User: The target is an archaeal 16S rRNA aminocarboxypropyltransferase.

Target sequence: MECHVRYEGDDDPEKCTARKLARFDLVALHNSARETPSGIVLDPHAEQALSPADRRDADNRVVALDCSWETADAERFSLRGPHRALPFLVAANPVNYGTPFQLTTAEALAGACCVLGERDVAETLLSKFRWGHTFLELNDEPLRRYAACADSAEVVAVQSEYLADAD

Starting antibody Fv, numbered sequentially along each chain: VH: EVQLVESGGDLVKPGGSLKLSCAASRFDFGGRTMSWVRQTPDKRLEWVATISFDGGSTYYPDSVKGRFTISRDNAKNTLYLQMSSLRSEDTAMYYCARYFMGLFKYWGQGTSVTVSS VL: DVVMTQTPLSLPVSLGDQASISCRSSQSELQSNGVPIIHWYLQKPGQSPKVLMYKASNRASGVSDRFSGSGSGTDFTLKISRVEAEDLGVYFCSQWLNRRTTFGAGTKLELK

Computed backbone of the complex, before any changes:
């Protein structure tokens, strides 16, 4: 599984998980949608949830967005590949600790890799962060259940149980 | 809504064995991680064991590791705790709980275990 | 080993009082990996514990907005703006870290 990031570059470099992963050669950063290779685009506004069925469509690539929503929305048609929303997952990073859906780029890539059956890749990505292990432990049940789903509809059914519990 | 009913608590001698059961209903038991938590006579709570939804992973604190075994039968919607080499400090009310994110969201009524000479 | 220190252990109040309960984690920085997750439980007399607050500051379903949770790092606080009779019981904090849960000793909220 190749991990790629559409990256804007104006954020604080010391707090950016994408930059840290790139320093370890675990992700490739791209400064434009044109330069970003085709793959599954992790887009929270996508209509379809990421599921194991998406492995068929993904030249073995996942693309995370580490840019403003204005930029991501403007580039939506220039980012090649299917757009998918991550299902319910809870952040373990210090900034959004315990908050649903408020994932860092590293957490988003790791969550996507787990859903696509690439848990070893997710473990490698998260090994670079002191809190990374906690993300996998915190989301252990939903991630394993999502990975066992056949398609997006089944992932949505599983996520609905967690959305009800979070209320 | 969620219903958890523990059974099998008893008076046993030190060194003895006991198996607790928890009957689960009104939720997808086979899709959910489950735990045992105990409350000692001084009212302190202690996590005892956790088992993943498919039974593939189990976790224990050092106080019970090697003596207690958590298991499940998803066809019967039942959670188990096999206790062996029981000690007086294992005396407690044992609760079955539905686990998520380190949270014990739903608890049963408990079953009482007394370990006494 | 993680120790959760909960204070006070007994908190006598009058109805309508404000109440505050503290919980501190002994989290080791030397070999610790991960970030602890803090929850709060209430056990009313004759009942099983029930979730009160999850992830430090989120109220469980059906919990009054008189309850609020705060804190970060190792120090966490539960506050009750106006104590009512149904709030009486024992309050427990818990920490989840590295798949392990540790409870505080409990705080008994009781009438003076």
């Amino acid at each position: 599984m190749e991990c790629h990031v559409r990256y804007e570059g104006d954020d604080d470099p010391e707090k950016c998980t994408a930059r840290k992963l790139a320093r370890f050669d675990l992700v490739a950063l791209h400064n434009s949608a044109r330069e970003t290779p085709s793959g599954i685009v992790l887009d929270p506004h996508a209509e379809q949830a990421l599921s194991p069925a998406d492995r068929r469509d993904a030249d073995n690539r996942v693309v995370a967005l580490d840019c403003s929503w204005e930029t991501a929305d403007a580039e939506r048609f220039s980012l090649r590949g299917p757009h998918r929303a991550l299902p319910f997952l809870v952040a373990a990073n210090p900034v959004n600790y315990g908050t649903p859906f408020q994932l860092t780029t590293a957490e988003a890539l790791a969550g996507a890799c787990c859903v696509l059956g690439e848990r070893d890749v997710a473990e490698t990505l998260l090994s670079k962060f002191r809190w990374g292990h906690t993300f996998l432990e915190l989301n252990d049940e939903p991630l394993r259940r999502y990975a066992a789903c056949a398609d997006s509809a089944e992932v949505v059914a599983v996520q609905s149980e967690y959305l009800a519990d979070a209320d | 809504e969620v219903q958890l009913v523990e059974s099998g608590g008893d008076l046993v001698k030190p060194g003895g064995s006991l198996k607790l059961s928890c009957a689960a209903s009104r939720f997808d038991f086979g899709g959910r991680t489950m735990s045992w938590v105990r409350q000692t006579p001084d009212k302190r709570l202690e996590w005892v064991a956790t088992i993943s939804f498919d039974g593939g992973s189990t976790y224990y604190p050092d106080s019970v590791k090697g003596r207690f075994t958590i298991s499940r039968d998803n066809a019967k919607n039942t959670l188990y705790l096999q206790m062996s080499s029981l000690r007086s400090e294992d005396t407690a009310m044992y609760y079955c709980a539905r686990y998520f994110m380190g949270l014990f969201k739903y608890w049963g009524q408990g079953t009482s275990v007394t370990v006494s000479s | 080993d993680v120790v959760m220190t909960q204070t006070p252990l007994s908190l006598p109040v009058s109805l309508g009082d404000q109440a505050s309960i503290s919980c501190r984690s002994s989290q080791s920085e030397l070999q610790s990996n991960g970030v602890p997750i803090i929850h709060w439980y209430l056990q009313k007399p004759g009942q099983s514990p029930k979730v009160l607050m999850y992830k430090a500051s989120n109220r469980a379903s059906g919990v009054s907005d008189r309850f609020s949770g705060s804190g970060s790092g190792t120090d966490f606080t539960l506050k009750i703006s106006r104590v009512e009779a149904e709030d009486l019981g024992v309050y427990f904090c818990s920490q989840w870290l590295n798949r392990r849960t540790t409870f505080g000793a409990g705080t008994k909220l009781e009438l003076k």

Reply: All structures and binding effects discussed here are computed predictions, not measurements.

User: What does light Tyr54→Phe + light Ser61→His do?

Reply: It underperforms badly in silico, and no reliable pose emerges. In the parent, light Tyr54 in the framework hydrogen-bonds to the backbone of target Ala166, while Ser61 in CDR-L2 grazes target Asp167. Losing the tyrosine hydroxyl or adding histidine's bulk could be responsible.

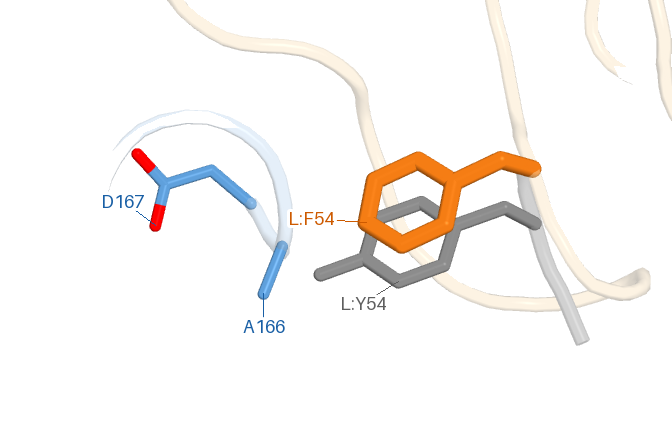
Light Tyr54→Phe near target Ala166 and Asp167, with the old side chain gray, the new one orange and target residues blue. In every panel, a dashed line is a polar contact in that particular model; the description keeps to bonds found in a majority of the models.

User: And heavy Gly31→Pro?

Reply: The modelled interaction gets far weaker, again without a dependable pose. This CDR-H1 glycine makes a backbone hydrogen bond to target Arg145. Proline restricts the backbone and may disrupt the loop shape behind that bond.

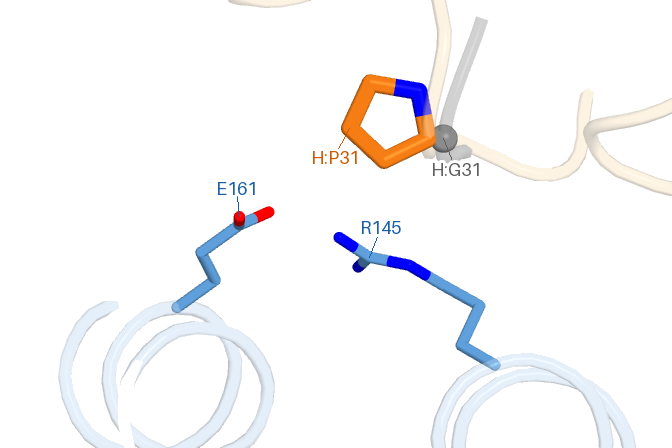
Heavy Gly31→Pro beside target Arg145 and Glu161.

User: What about heavy Gly102→Ala?

Reply: This mutant outperforms in silico and becomes the parent. The CDR-H3 glycine has no consistent target contact, whereas alanine brushes target Leu138. Heavy Asp54 gains a salt bridge to target Arg144, though light Gly34 loses its backbone bond to target Arg130. The methyl group may steady the loop.

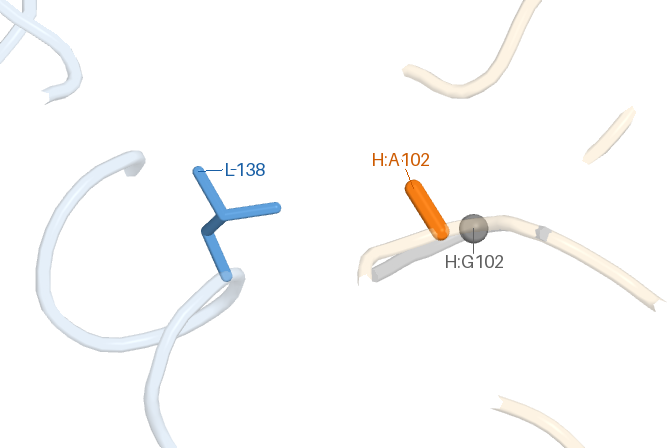
Heavy Gly102→Ala beside target Leu138.

User: How does heavy Gly31→Arg + heavy Phe53→Tyr compare?

Reply: The modelled interaction weakens. Heavy Arg31 trades the backbone bond to target Arg145 for packing that brings like charges together. In CDR-H2, Tyr53 keeps phenylalanine's contact with target Arg145 but not Arg144. Heavy Asp28 and Asp54 also lose their salt bridges to these arginines. Repulsion is a plausible cause, although neither mutation is isolated.

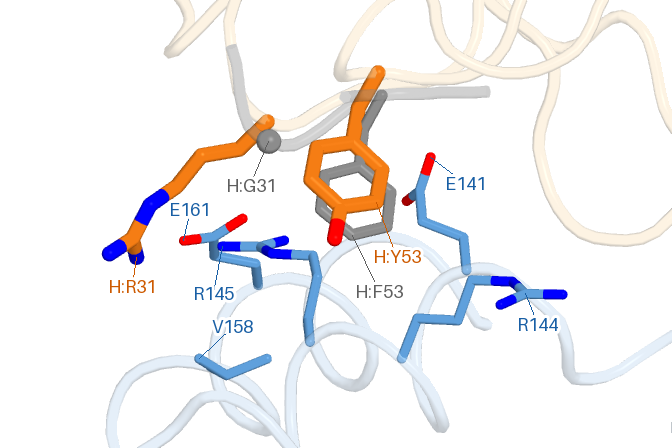
Heavy Gly31→Arg + heavy Phe53→Tyr with target Glu141, Arg144, Arg145 and Glu161.

User: What happens with heavy Phe100→Ala?

Reply: It ties with the parent in silico and is not kept. The CDR-H3 ring rests against target Tyr162 and Asp165, while alanine only skims Asp165. New contacts may compensate: light Lys55 bonds to the backbone of target Ala91, and light Arg99 pairs with target Glu137.

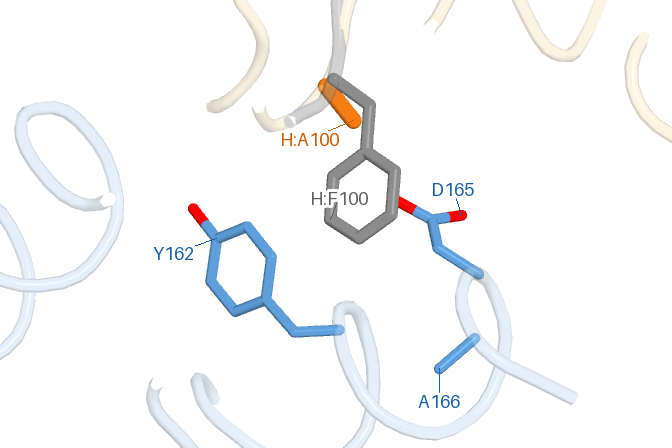
Heavy Phe100→Ala near target Tyr162, Asp165 and Ala166.

User: And light Ser61→Ala?

Reply: The modelled interaction is essentially unchanged, so serine stays. Both residues make only glancing contact with target Asp167, suggesting that the hydroxyl adds little in this parent.

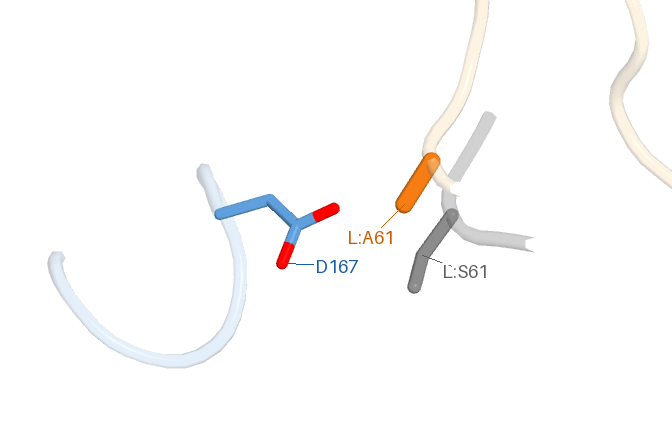
Light Ser61→Ala beside target Asp167.

User: What does light Asn98→His + light Arg99→Tyr give?

Reply: A stronger modelled interaction, and both CDR-L3 mutations carry forward. Light Asn98 hydrogen-bonds to target His133, whereas histidine bonds to target Glu137. Light Tyr99 still lies against Glu137, giving up arginine's salt bridge to target Asp140 but also its closeness to the positive target Arg119. The new bond, the relieved repulsion or both may help.

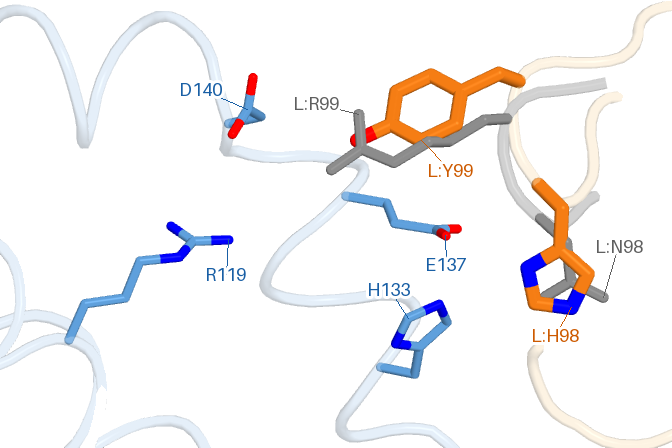
Light Asn98→His + light Arg99→Tyr with target Arg119, His133, Glu137 and Asp140.

User: What about light Gln31→His?

Reply: It performs about the same in silico, and the parent stands. Neither side chain at this CDR-L1 position holds a lasting contact with the target, which probably explains the indifference.

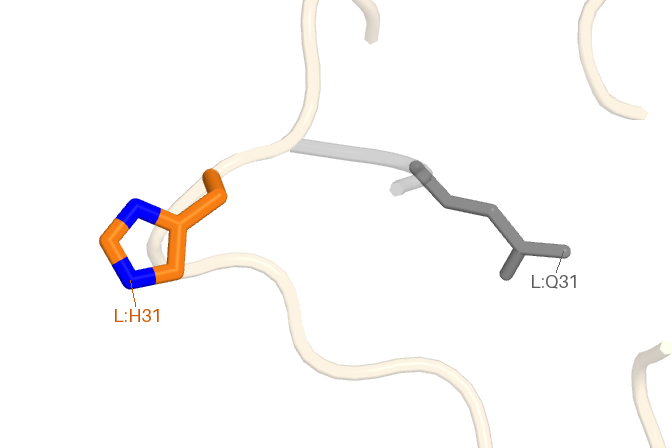
Light Gln31→His, with the old binder overlaid on the new pose and no target residue near enough to draw.

User: How does heavy Ala102→Val fare?

Reply: The modelled interaction becomes much weaker. Valine, like alanine, just brushes target Leu138, but light Val35 loses its packing against target Trp131 and its backbone bond to target Thr134. Since alanine beats both glycine and valine, the site seems to suit a methyl group, with a branched side chain perhaps shifting nearby loops.

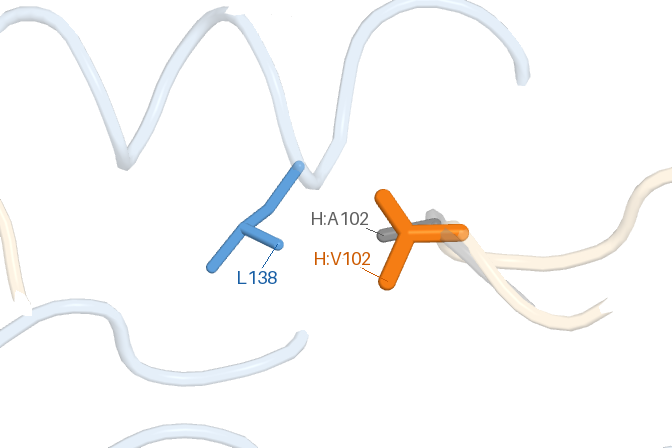
Heavy Ala102→Val beside target Leu138.

User: And light Ile37→Leu + light Trp96→Phe?

Reply: This mutant underperforms by a wide margin in silico and has no trustworthy pose. In the parent, light Ile37 in CDR-L1 leans on target Tyr97, and Trp96 in CDR-L3 on target Glu137. Both replacements remain hydrophobic, so shape may matter at one or both sites.

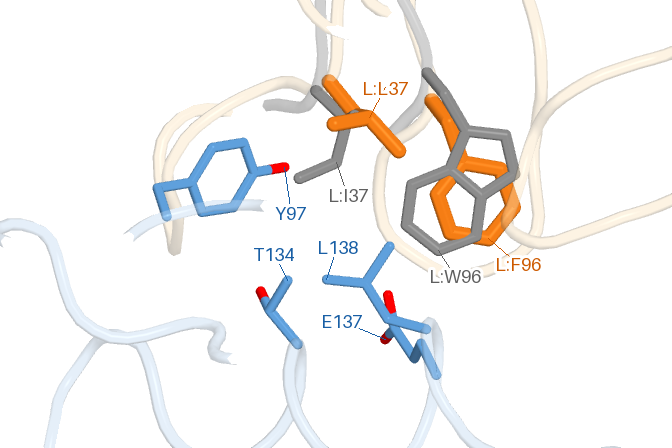
Light Ile37→Leu + light Trp96→Phe with target Tyr97, Thr134, Glu137 and Leu138.

User: What comes of heavy Arg32→His + light Val35→Arg?

Reply: A far weaker modelled interaction, with no convincing pose. Heavy Arg32 in CDR-H1 forms salt bridges with target Glu141, Glu161 and Asp165, which a shorter, mostly neutral histidine is unlikely to match. Light Val35 in CDR-L1 nestles against target Tyr97, Trp131 and Thr134, where a long, charged arginine may fit poorly. Either change could account for the loss.

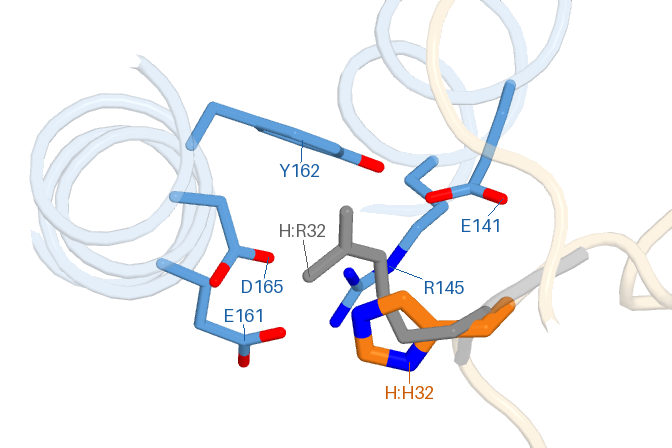
Heavy Arg32→His with target Glu141, Arg145, Glu161, Tyr162 and Asp165.

User: What about heavy Asp28→Thr + heavy Phe53→Tyr?

Reply: The modelled interaction holds level, and neither mutation is adopted. In CDR-H1, heavy Asp28 pairs with target Arg145 but sits near the like-charged target Glu161. Threonine gives up both attraction and repulsion, which may cancel, and only grazes Glu161. Heavy Tyr53 preserves the ring's packing against target Glu141, Arg144 and Arg145.

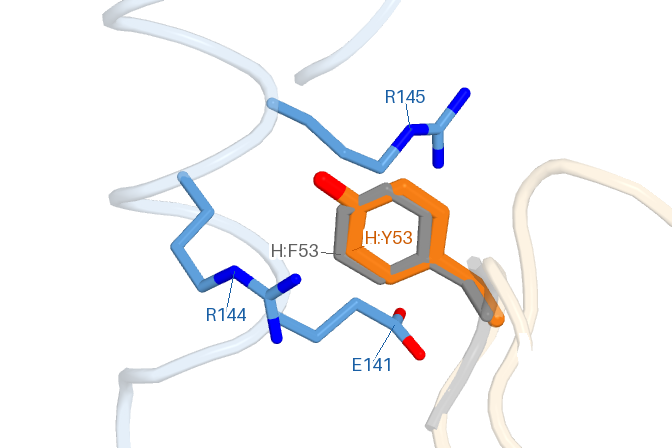
Heavy Phe53→Tyr with target Glu141, Arg144 and Arg145.

User: And heavy Phe53→Val + light Ser61→Asn?

Reply: It underperforms sharply in silico. Heavy Val53 still meets target Glu141 and Arg144 but no longer reaches Arg145. Light Ser61 in this parent packs against target Asp167 and bonds to its backbone, while asparagine makes only faint contact. Heavy Arg32 also slips off target Tyr162. New polar contacts elsewhere apparently fail to compensate, and the blame cannot be divided.

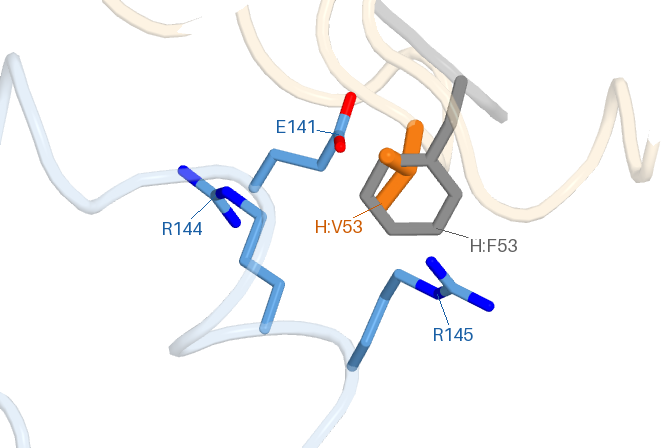
Heavy Phe53→Val with target Glu141, Arg144 and Arg145.

User: How about heavy Phe100→Ile + light Ala56→Val?

Reply: The modelled interaction gets weaker. Heavy Phe100 now spans target Phe88, Tyr162, Asp165 and Ala166, of which isoleucine retains only Tyr162. In CDR-L2, light Val56 loses alanine's slight touch on target Tyr97. Heavy Asp28 and Gly31 also lose their bonds to target Arg145. Alanine at heavy 100 is tolerated in an earlier parent, so losing the ring may not be the whole explanation.

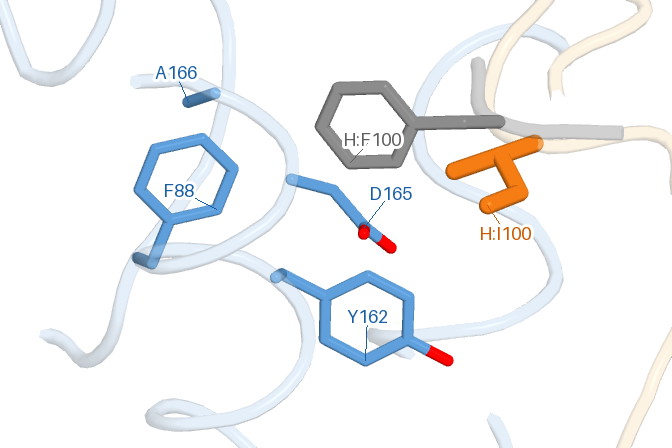
Heavy Phe100→Ile with target Phe88, Tyr162, Asp165 and Ala166.

User: What does light Val35→Ile + light His98→Gly do?

Reply: In silico, it underperforms heavily. Light Ile35 keeps target Tyr97 but loses valine's contacts with target Trp131 and Thr134, including the backbone bond. Light Gly98 cannot supply histidine's hydrogen bond and hardly meets target Glu137. Both changes loosen contact with the same helical stretch, so either may contribute.

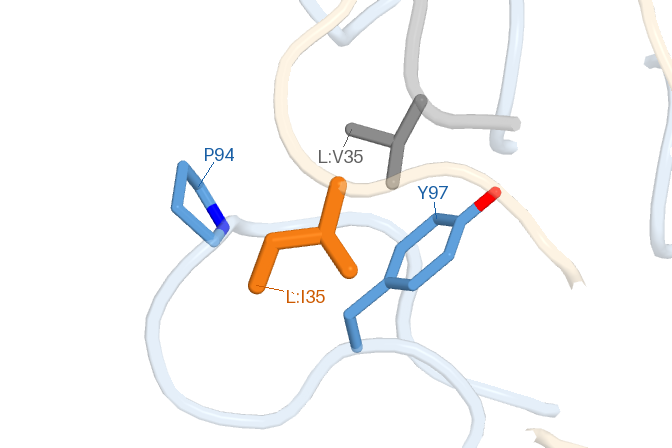
Light Val35→Ile near target Pro94 and Tyr97, with the old binder overlaid on the new pose.

User: And heavy Asp28→Asn + light Ala56→Leu?

Reply: The mutant outperforms the parent in silico, and both mutations are kept. Heavy Asn28 gives up the salt bridge to target Arg145, but packs against and hydrogen-bonds to target Glu161, replacing a like-charge encounter. Light Leu56 loses the faint contact with target Tyr97 and gains no steady one. Asparagine offers the clearer explanation, although the pair does not isolate it.

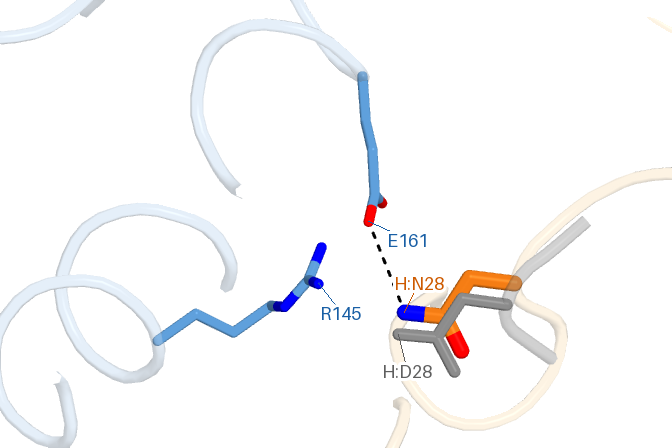
Heavy Asp28→Asn with target Arg145 and Glu161.

User: Which design is best overall?

Reply: That last mutant, which far outperforms the start in silico and has a confidently predicted interface. It carries heavy Asp28→Asn + heavy Gly102→Ala + light Ala56→Leu + light Asn98→His + light Arg99→Tyr.

Its sequence: VH: EVQLVESGGDLVKPGGSLKLSCAASRFNFGGRTMSWVRQTPDKRLEWVATISFDGGSTYYPDSVKGRFTISRDNAKNTLYLQMSSLRSEDTAMYYCARYFMALFKYWGQGTSVTVSS VL: DVVMTQTPLSLPVSLGDQASISCRSSQSELQSNGVPIIHWYLQKPGQSPKVLMYKLSNRASGVSDRFSGSGSGTDFTLKISRVEAEDLGVYFCSQWLHYRTTFGAGTKLELK

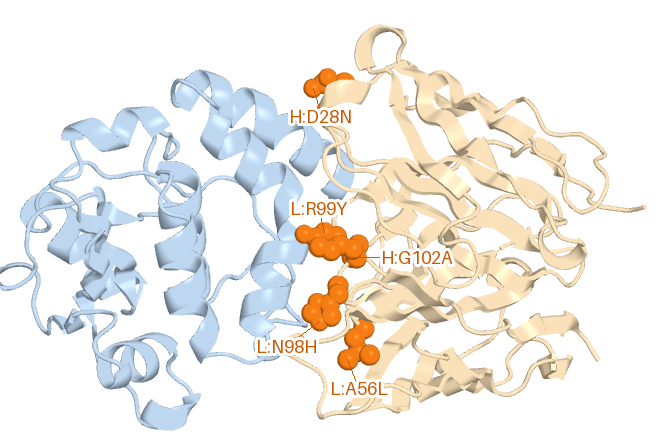
The whole final complex, with the target pale blue, the binder pale orange and side chains that differ from the start as orange spheres.

User: What does this target want from a binder?

Reply: The predictions favor a heavy chain that meets the target's charged helices with matching chemistry: Arg32 for target Glu141 and Asp165, Arg98 for Asp165, Asp54 for target Arg144, and neutral, hydrogen-bonding Asn28 for target Glu161. They also favor glycine at heavy 31, an aromatic ring at 53 and alanine at 102. Heavy Phe100 and Met101 cover the hydrophobic patch around target Phe88 and Tyr162, though that ring appears replaceable by alanine in an earlier parent.

On the light chain, they favor compact Val35 by target Trp131 and Thr134, with Trp96, His98 and Tyr99 around target Glu137. Light Ile37, Tyr54 and a small residue at 61 look worth keeping. Much of this evidence comes from paired mutations.

The clearest predicted liabilities are proline at heavy 31 and valine at heavy 102. More tentatively, the predictions argue against enlarging light 35, shrinking heavy 32 or 53, and adding positive charge beside target Arg145.